The target is a DUF222 domain-containing protein from Mycobacteriaceae.

Target sequence: MSSILASERDLERTIVGEALDHLNAACKEIDALSVHALTRSELHEVLSRLDAGEKRLATAQQRLLGRMVATETASPPRFDPAAVLARRLRISPAEARQRIAAAEQTSD

Starting antibody Fv, numbered sequentially along each chain: VH: QVQLQESGAGLVKPSETLSLTCGVAGGHFSGFIYSWIRQPPGKGLEWIGEIDTSGSANYNPSLKSRVTISVDTSKSQFSLKLSSVTAADTAVYYCAREIDSDSDDFAMEYWGQGTLVTVSS VL: DIQMTQSPSILSASVGDRVTITCRASQSIGYNLAWYQQKPGKAPTLVIYDADRLHSGVPSRFSGTESGTEFTLTISSLQPDDFATYYCQQFYFDYSTFGQGTKLEIK

Modelled complex:
Amino acid sequence: MSSILASERDLERTIVGEALDHLNAACKEIDALSVHALTRSELHEVLSRLDAGEKRLATAQQRLLGRMVATETASPPRFDPAAVLARRLRISPAEARQRIAAAEQTSD
Amino acid sequence: QVQLQESGAGLVKPSETLSLTCGVAGGHFSGFIYSWIRQPPGKGLEWIGEIDTSGSANYNPSLKSRVTISVDTSKSQFSLKLSSVTAADTAVYYCAREIDSDSDDFAMEYWGQGTLVTVSS
Amino acid sequence: DIQMTQSPSILSASVGDRVTITCRASQSIGYNLAWYQQKPGKAPTLVIYDADRLHSGVPSRFSGTESGTEFTLTISSLQPDDFATYYCQQFYFDYSTFGQGTKLEIK
């Protein structure tokens, strides 16, 4: 049991890490894009696909935050989850509170 | 053992840009928050800003218009640029790394030795 | 902005004394506070994190407390090595501020 579960957790960590590495690589390619030859129609398609990607990433981030909220074991928590999130993600206090509230509403 | 070392020009002319680099050795670079702090001679500590290894930064509101912090993960380095300097920017500049913790704690555990930057003609 | 007010600015004490240094936050910051010791010509060193947690390798005569917006650093029996300047730092949300410092001097 422990050896099999440990191997499964190591595989999961590898898959997560590789996915994030691929995302970073794709972002670097996007940063380097030349769009000067694209038509207005082609620019709209690029914008649409980037927007869809942002929405998918936001959904994934929300799911991860929901898991973090659901695994909190201290009662009451020693640290304000919104303060921790704001620090770690470098987002405003208002945005952090909104994300925590949304995650608490949708957690399974 | 984690070690931080500031480097850069110790003398900067007024109105120019102060530029420093912090090299990080002896541990994992990625996944930590890194900070710049300064201390004018004979005075207290002032937080300049911080950055994570994805490149996301926060700045002291009083300096935000003049400060940029950046990171180069391939070199295990992060850097500071402070534009339009005056004599008031003369200080010892420190780089620091946050505490390694399981509970989302915040503190500056490792500090560089500091480097004096003088703003003078 | 979260202001951190340290008191006293200068504290004179003798070896063996119990000393207390205070930081007061302008609003609630929970446990998001650290204490540092700095000796002349040296970088600060971490003493207390999370308001009341002793950093590894720091002598047990150092302790921290939190009460609402008031934070204390206490040295139960002052040693010669403890004469230094002490700073608090808050980490609440998306920026950080230091207190102005307390210089602990030999009487």

All structures and binding effects here come from computation, not measurement.

## VH position 50

Would VH E50W be a gain or a loss for binding? A predicted loss. In CDR-H2, Glu50 forms a salt bridge with target Arg87, which tryptophan cannot do. That may be the cost, though this variant cannot be placed reliably on the target. The starting design remains the template, our best so far.

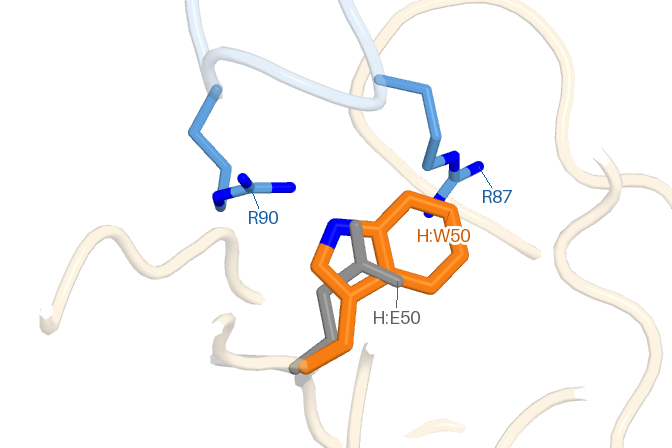
VH E50W overlaid on the earlier pose near Arg87 and Arg90, with the old side chain gray, the new one orange and target residues blue. Throughout, dashed lines are the polar contacts of just the one model drawn; only those that persist from model to model count as bonds in the text.

## VH 31 and VL 94

Is VH G31L with VL D94F enhancing, neutral or detrimental for affinity? Enhancing, by prediction. VH Leu31 reaches target Arg13 and Val16, where glycine had no steady contact. VL Phe94 rests against target Ala86, Arg87, Ile91 and Pro93, which aspartate only grazed. Added packing plausibly outweighs a lost bridge from VH Asp52 to target Arg90, though neither mutation can be credited alone. This becomes the template.

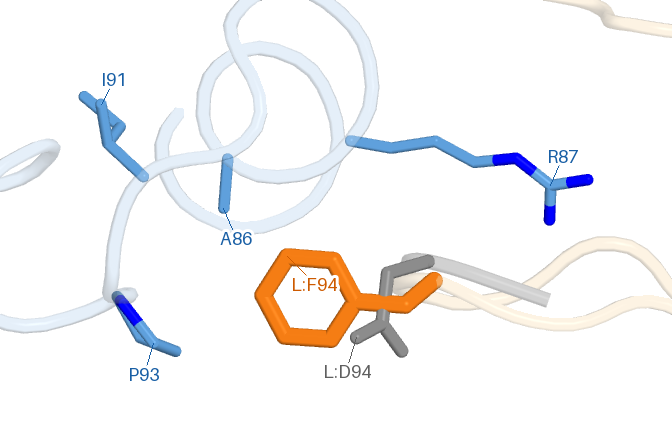
VL D94F by target Ala86, Arg87, Ile91 and Pro93, with the old binder overlaid on the new pose.

## Across four loops

What would you expect from VH S30V and I51A with VL D50L and Y95F? Expect roughly unchanged binding. VH Val30 trades a hydrogen bond to target Asp21 for packing against Gly17 and Leu20, while both VL positions keep their backbone hydrogen bonds. The template stays.

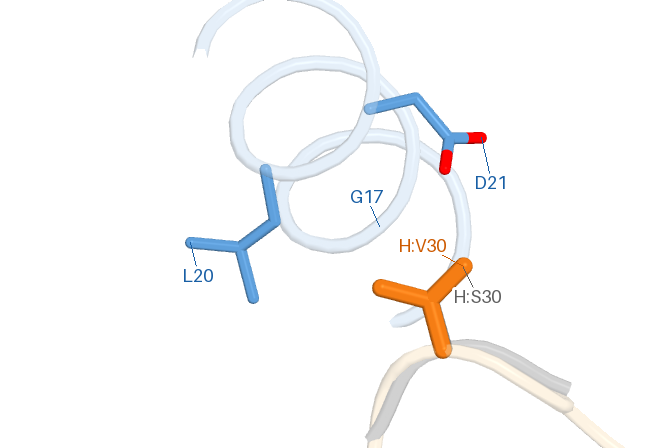
VH S30V near target Gly17, Leu20 and Asp21.

## VL position 95

Would VL Y95T loosen the binder's grip? No, the predicted grip stays about the same. This CDR-L3 residue bonds to target Arg87 through its backbone, so the ring appears dispensable. The template is unchanged.

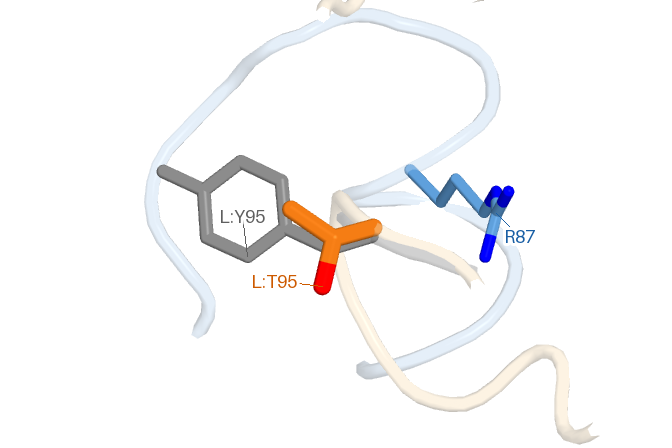
VL Y95T beside target Arg87.

## VH position 28

What is the expected affinity change for VH H28F? None to speak of. Phenylalanine still lies against target Arg13 and Thr14, though no longer Asp10, so either ring seems to serve. The template keeps histidine.

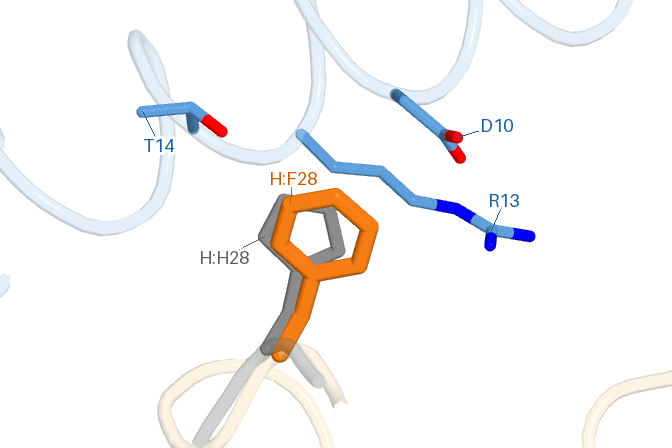
VH H28F with target Asp10, Arg13 and Thr14.

## VL position 94

Does VL F94W weaken or strengthen the association? Neither, in the prediction. Tryptophan packs against much the same patch and adds hydrogen bonds to the target backbone at Ala86 and Ile91, without evident benefit. Phenylalanine stays.

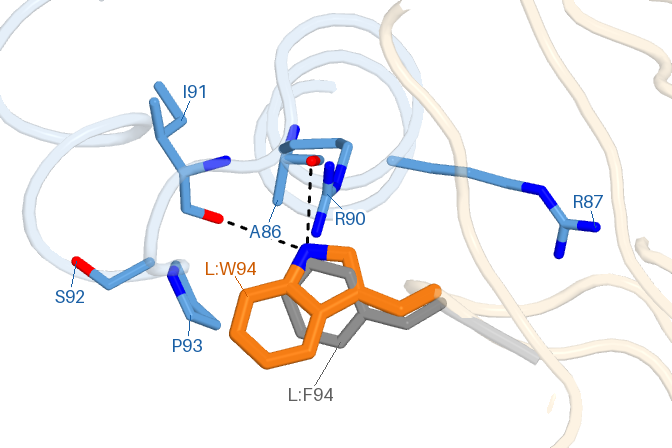
VL F94W among target Ala86, Arg87, Arg90, Ile91, Ser92 and Pro93.

## VH position 33

Would VH I33E be a gain or a loss? A predicted gain. In CDR-H1, isoleucine merely leans on target Arg88, whereas glutamate forms salt bridges with Arg88 and Arg90. Matching their positive charge is the likely benefit, and VH Asp100 also gains a bridge to target Arg9. The mutation joins the template.

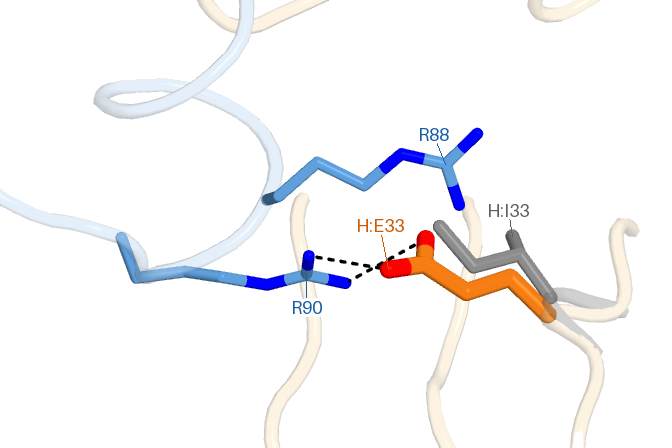
VH I33E with target Arg88 and Arg90.

## CDR-H2, H3 and L3

How would you classify VH D52N, T53G and D105S with VL Y95T? As enhancing predicted affinity. VH residue 52 still only brushes the target, while the others keep their backbone hydrogen bonds to target Asn24, Arg88 and Arg87, respectively. Framework VH Thr73 gains a hydrogen bond to target Asp21, but contacts with target Val16 and Arg9 go. These shifts do not clearly explain the improvement. All four mutations enter the template.

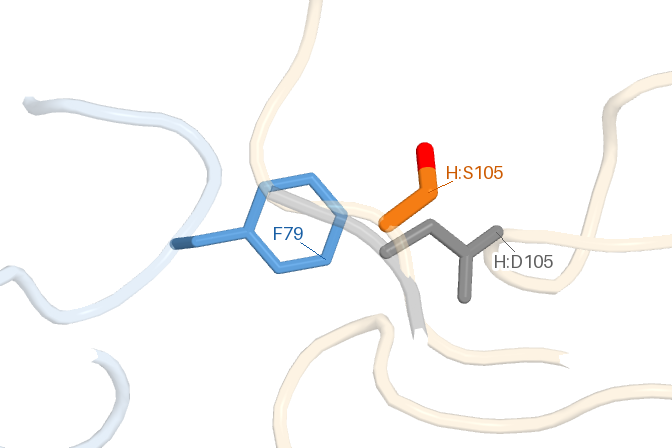
VH D105S near target Phe79.

## VL position 93

What should we expect from VL F93I? Expect much the same binding. Isoleucine preserves the packing against target Ala83 and the backbone hydrogen bond to Arg87, suggesting that no ring is needed. The template stands.

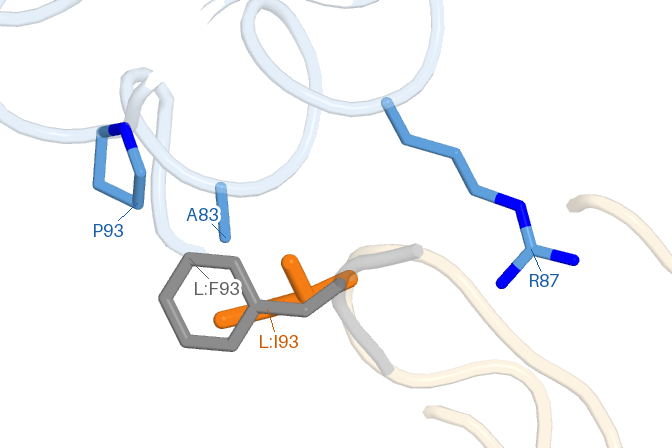
VL F93I with target Ala83, Arg87 and Pro93.

## VH position 58

Would the VH N58E variant lose grip? No, its modelled grip holds about steady. Like asparagine, glutamate lies against target Arg90 without a salt bridge, so simply placing an acid near arginine seems insufficient. We keep asparagine.

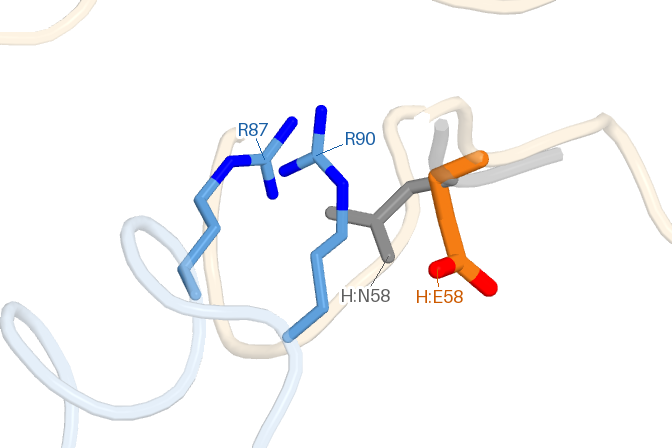
VH N58E near target Arg87 and Arg90.

## The VH loops and CDR-L3

What affinity change is expected for VH L31K, S56N and E98D with VL T95N? A large decrease. Lysine loses leucine's contact with target Arg13, and VH His28 lets go of target Asp10, Arg13 and Thr14. The other mutated positions keep their bonds. Repulsion between lysine and Arg13 is plausible, but no variant isolates it. Nothing is carried forward.

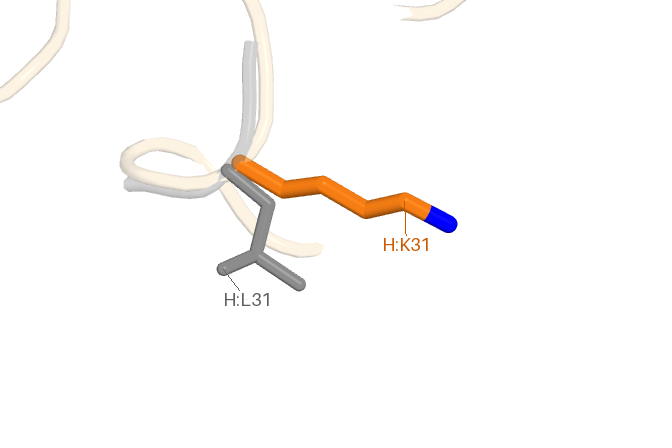
VH L31K, with the old binder overlaid on the new pose and no target residue close enough to draw.

## VH position 51

Does VH I51W weaken or strengthen the association? It is predicted to weaken it. Either residue scarcely meets target Arg90, but the added bulk may shift CDR-H2: despite new contacts elsewhere, VH Gly53, Ser56 and Thr73 lose hydrogen bonds to target Asn24, Arg90 and Asp21, respectively. Isoleucine stays.

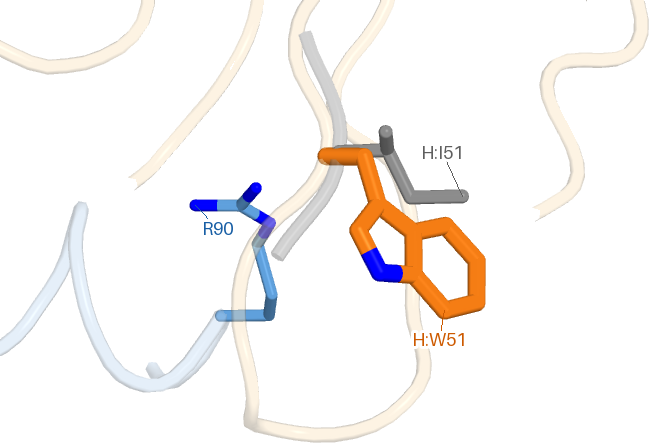
VH I51W near target Arg90.

## Smaller VH side chains

Would VH S30G, L31T, N58S and S105G together be a gain or a loss? A computed loss. VH positions 30 and 105 give up hydrogen bonds to target Asp21 and Arg88, and position 31 stops packing against target Arg13. A new hydrogen bond from VH Ser58 to target Arg90 apparently cannot compensate. The template stays.

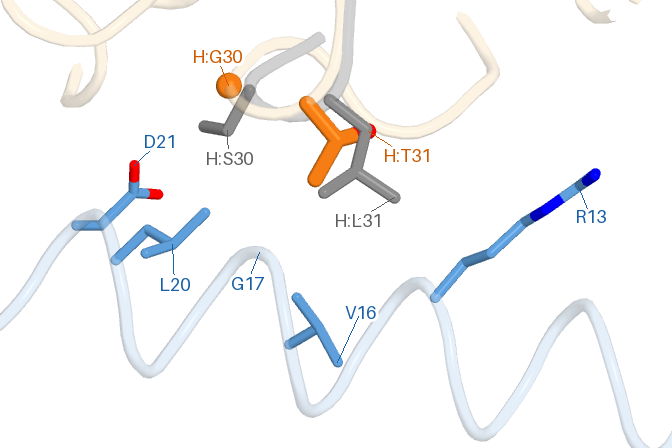
VH L31T and S30G with target Arg13, Val16, Gly17, Leu20 and Asp21.

## VH 53 and 100, VL 91 and 96

Are VH G53K and D100Y with VL F91Y and S96D enhancing, neutral or detrimental? Strongly detrimental to predicted affinity. VH Tyr100 replaces a salt bridge to target Arg13 with a hydrogen bond and packing. VH Lys53 bridges to target Asp21 but loses its backbone bond to Asn24. At target Arg87, VL Asp96 adds a bridge and VL Tyr91 keeps its backbone bond, while VL Thr95 loses its own. The new bridges seemingly fail to repay the losses, and we keep the template.

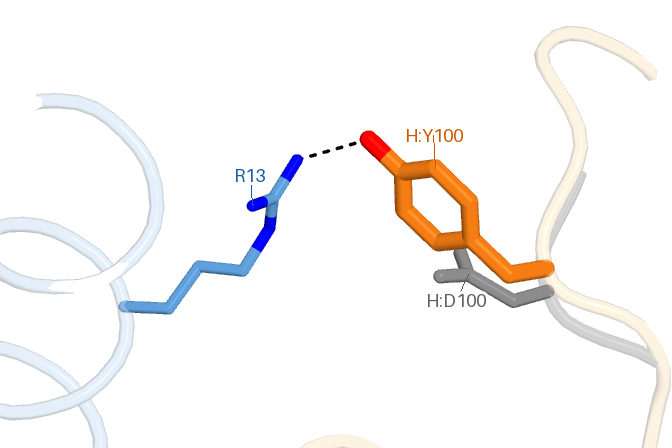
VH D100Y beside target Arg13.

## VH 30 and 98, VL 53 and 94

What would you expect from VH S30D and E98T with VL R53E and F94Y? Expect much weaker binding. VH Asp30 faces target Asp21 with a like charge, replacing a hydrogen bond, and VH Thr98 loses the bridge to target Arg88. These changes probably outweigh VL Glu53 turning repulsion from target Arg78 into a salt bridge, and VL Tyr94 bonding to the backbone of target Ile91. None is retained.

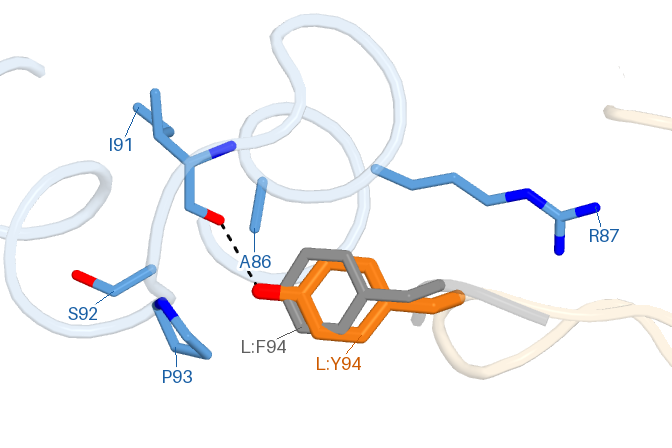
VL F94Y among target Ala86, Arg87, Ile91, Ser92 and Pro93.

## CDR-H2 and CDR-L3

Would a variant with VH E50W and N52D plus VL F91D and F93V lose grip? Yes, its predicted grip loosens. VH Trp50 touches target Arg87 but forfeits glutamate's bridges to Arg87 and Arg90, and VL positions 91, 93 and 95 lose their backbone bonds to Arg87. New bridges from VH Asp52 and Glu33 appear insufficient. The template stands.

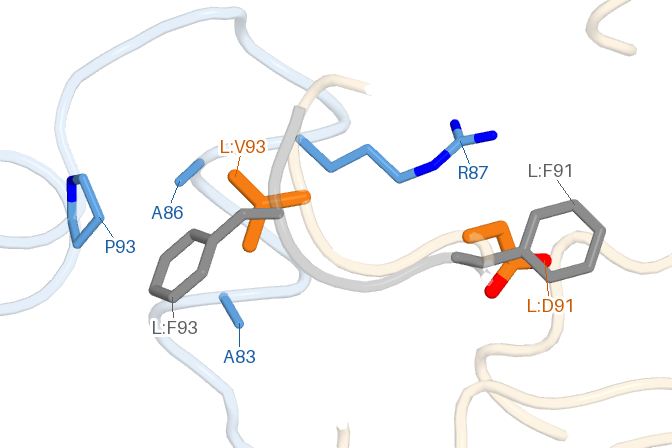
VL F93V and F91D with target Ala83, Ala86, Arg87 and Pro93.

## What the target wants

The best design carries VH G31L, I33E, D52N, T53G and D105S with VL D94F and Y95T, and is predicted to bind far better than the start.

Its sequence: VH: QVQLQESGAGLVKPSETLSLTCGVAGGHFSLFEYSWIRQPPGKGLEWIGEINGSGSANYNPSLKSRVTISVDTSKSQFSLKLSSVTAADTAVYYCAREIDSDSDSFAMEYWGQGTLVTVSS VL: DIQMTQSPSILSASVGDRVTITCRASQSIGYNLAWYQQKPGKAPTLVIYDADRLHSGVPSRFSGTESGTEFTLTISSLQPDDFATYYCQQFYFFTSTFGQGTKLEIK

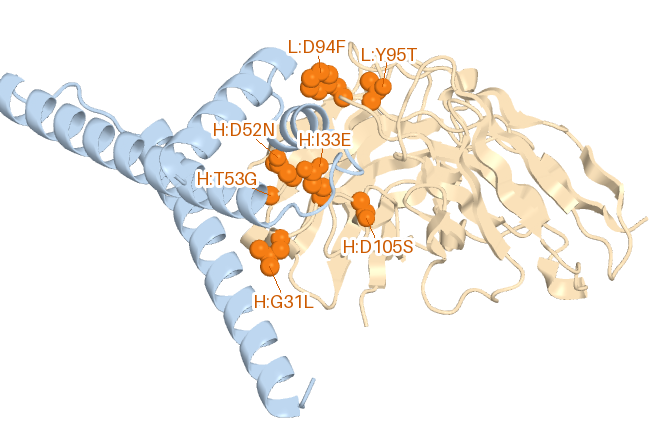
The final complex, with the target pale blue, the binder pale orange and side chains that differ from the start as orange spheres.

The predictions favor acids placed to form salt bridges with target arginines: glutamates at VH 33, 50 and 98 for the Arg87, Arg88 and Arg90 cluster, and aspartate at VH 100 for Arg13. Single mutations support positions 33 and 50, while the others are inferred from combinations.

They also favor hydrophobic packing, with leucine at VH 31 against target Arg13 and an aromatic ring at VL 94 against target Ala86 and Pro93. VH Phe106 and VL Tyr31, never varied, add packing around target Val84 and Phe79, respectively. VH Ser30 supplies a hydrogen bond to target Asp21, and the CDR-L3 backbone holds target Arg87 while tolerating some side-chain changes at VL 93 and 95.

The predictions disfavor tryptophan at VH 50 or 51 and, less certainly, a positive charge at VH 31, a negative one at VH 30, and new salt bridges that come at the expense of existing bonds.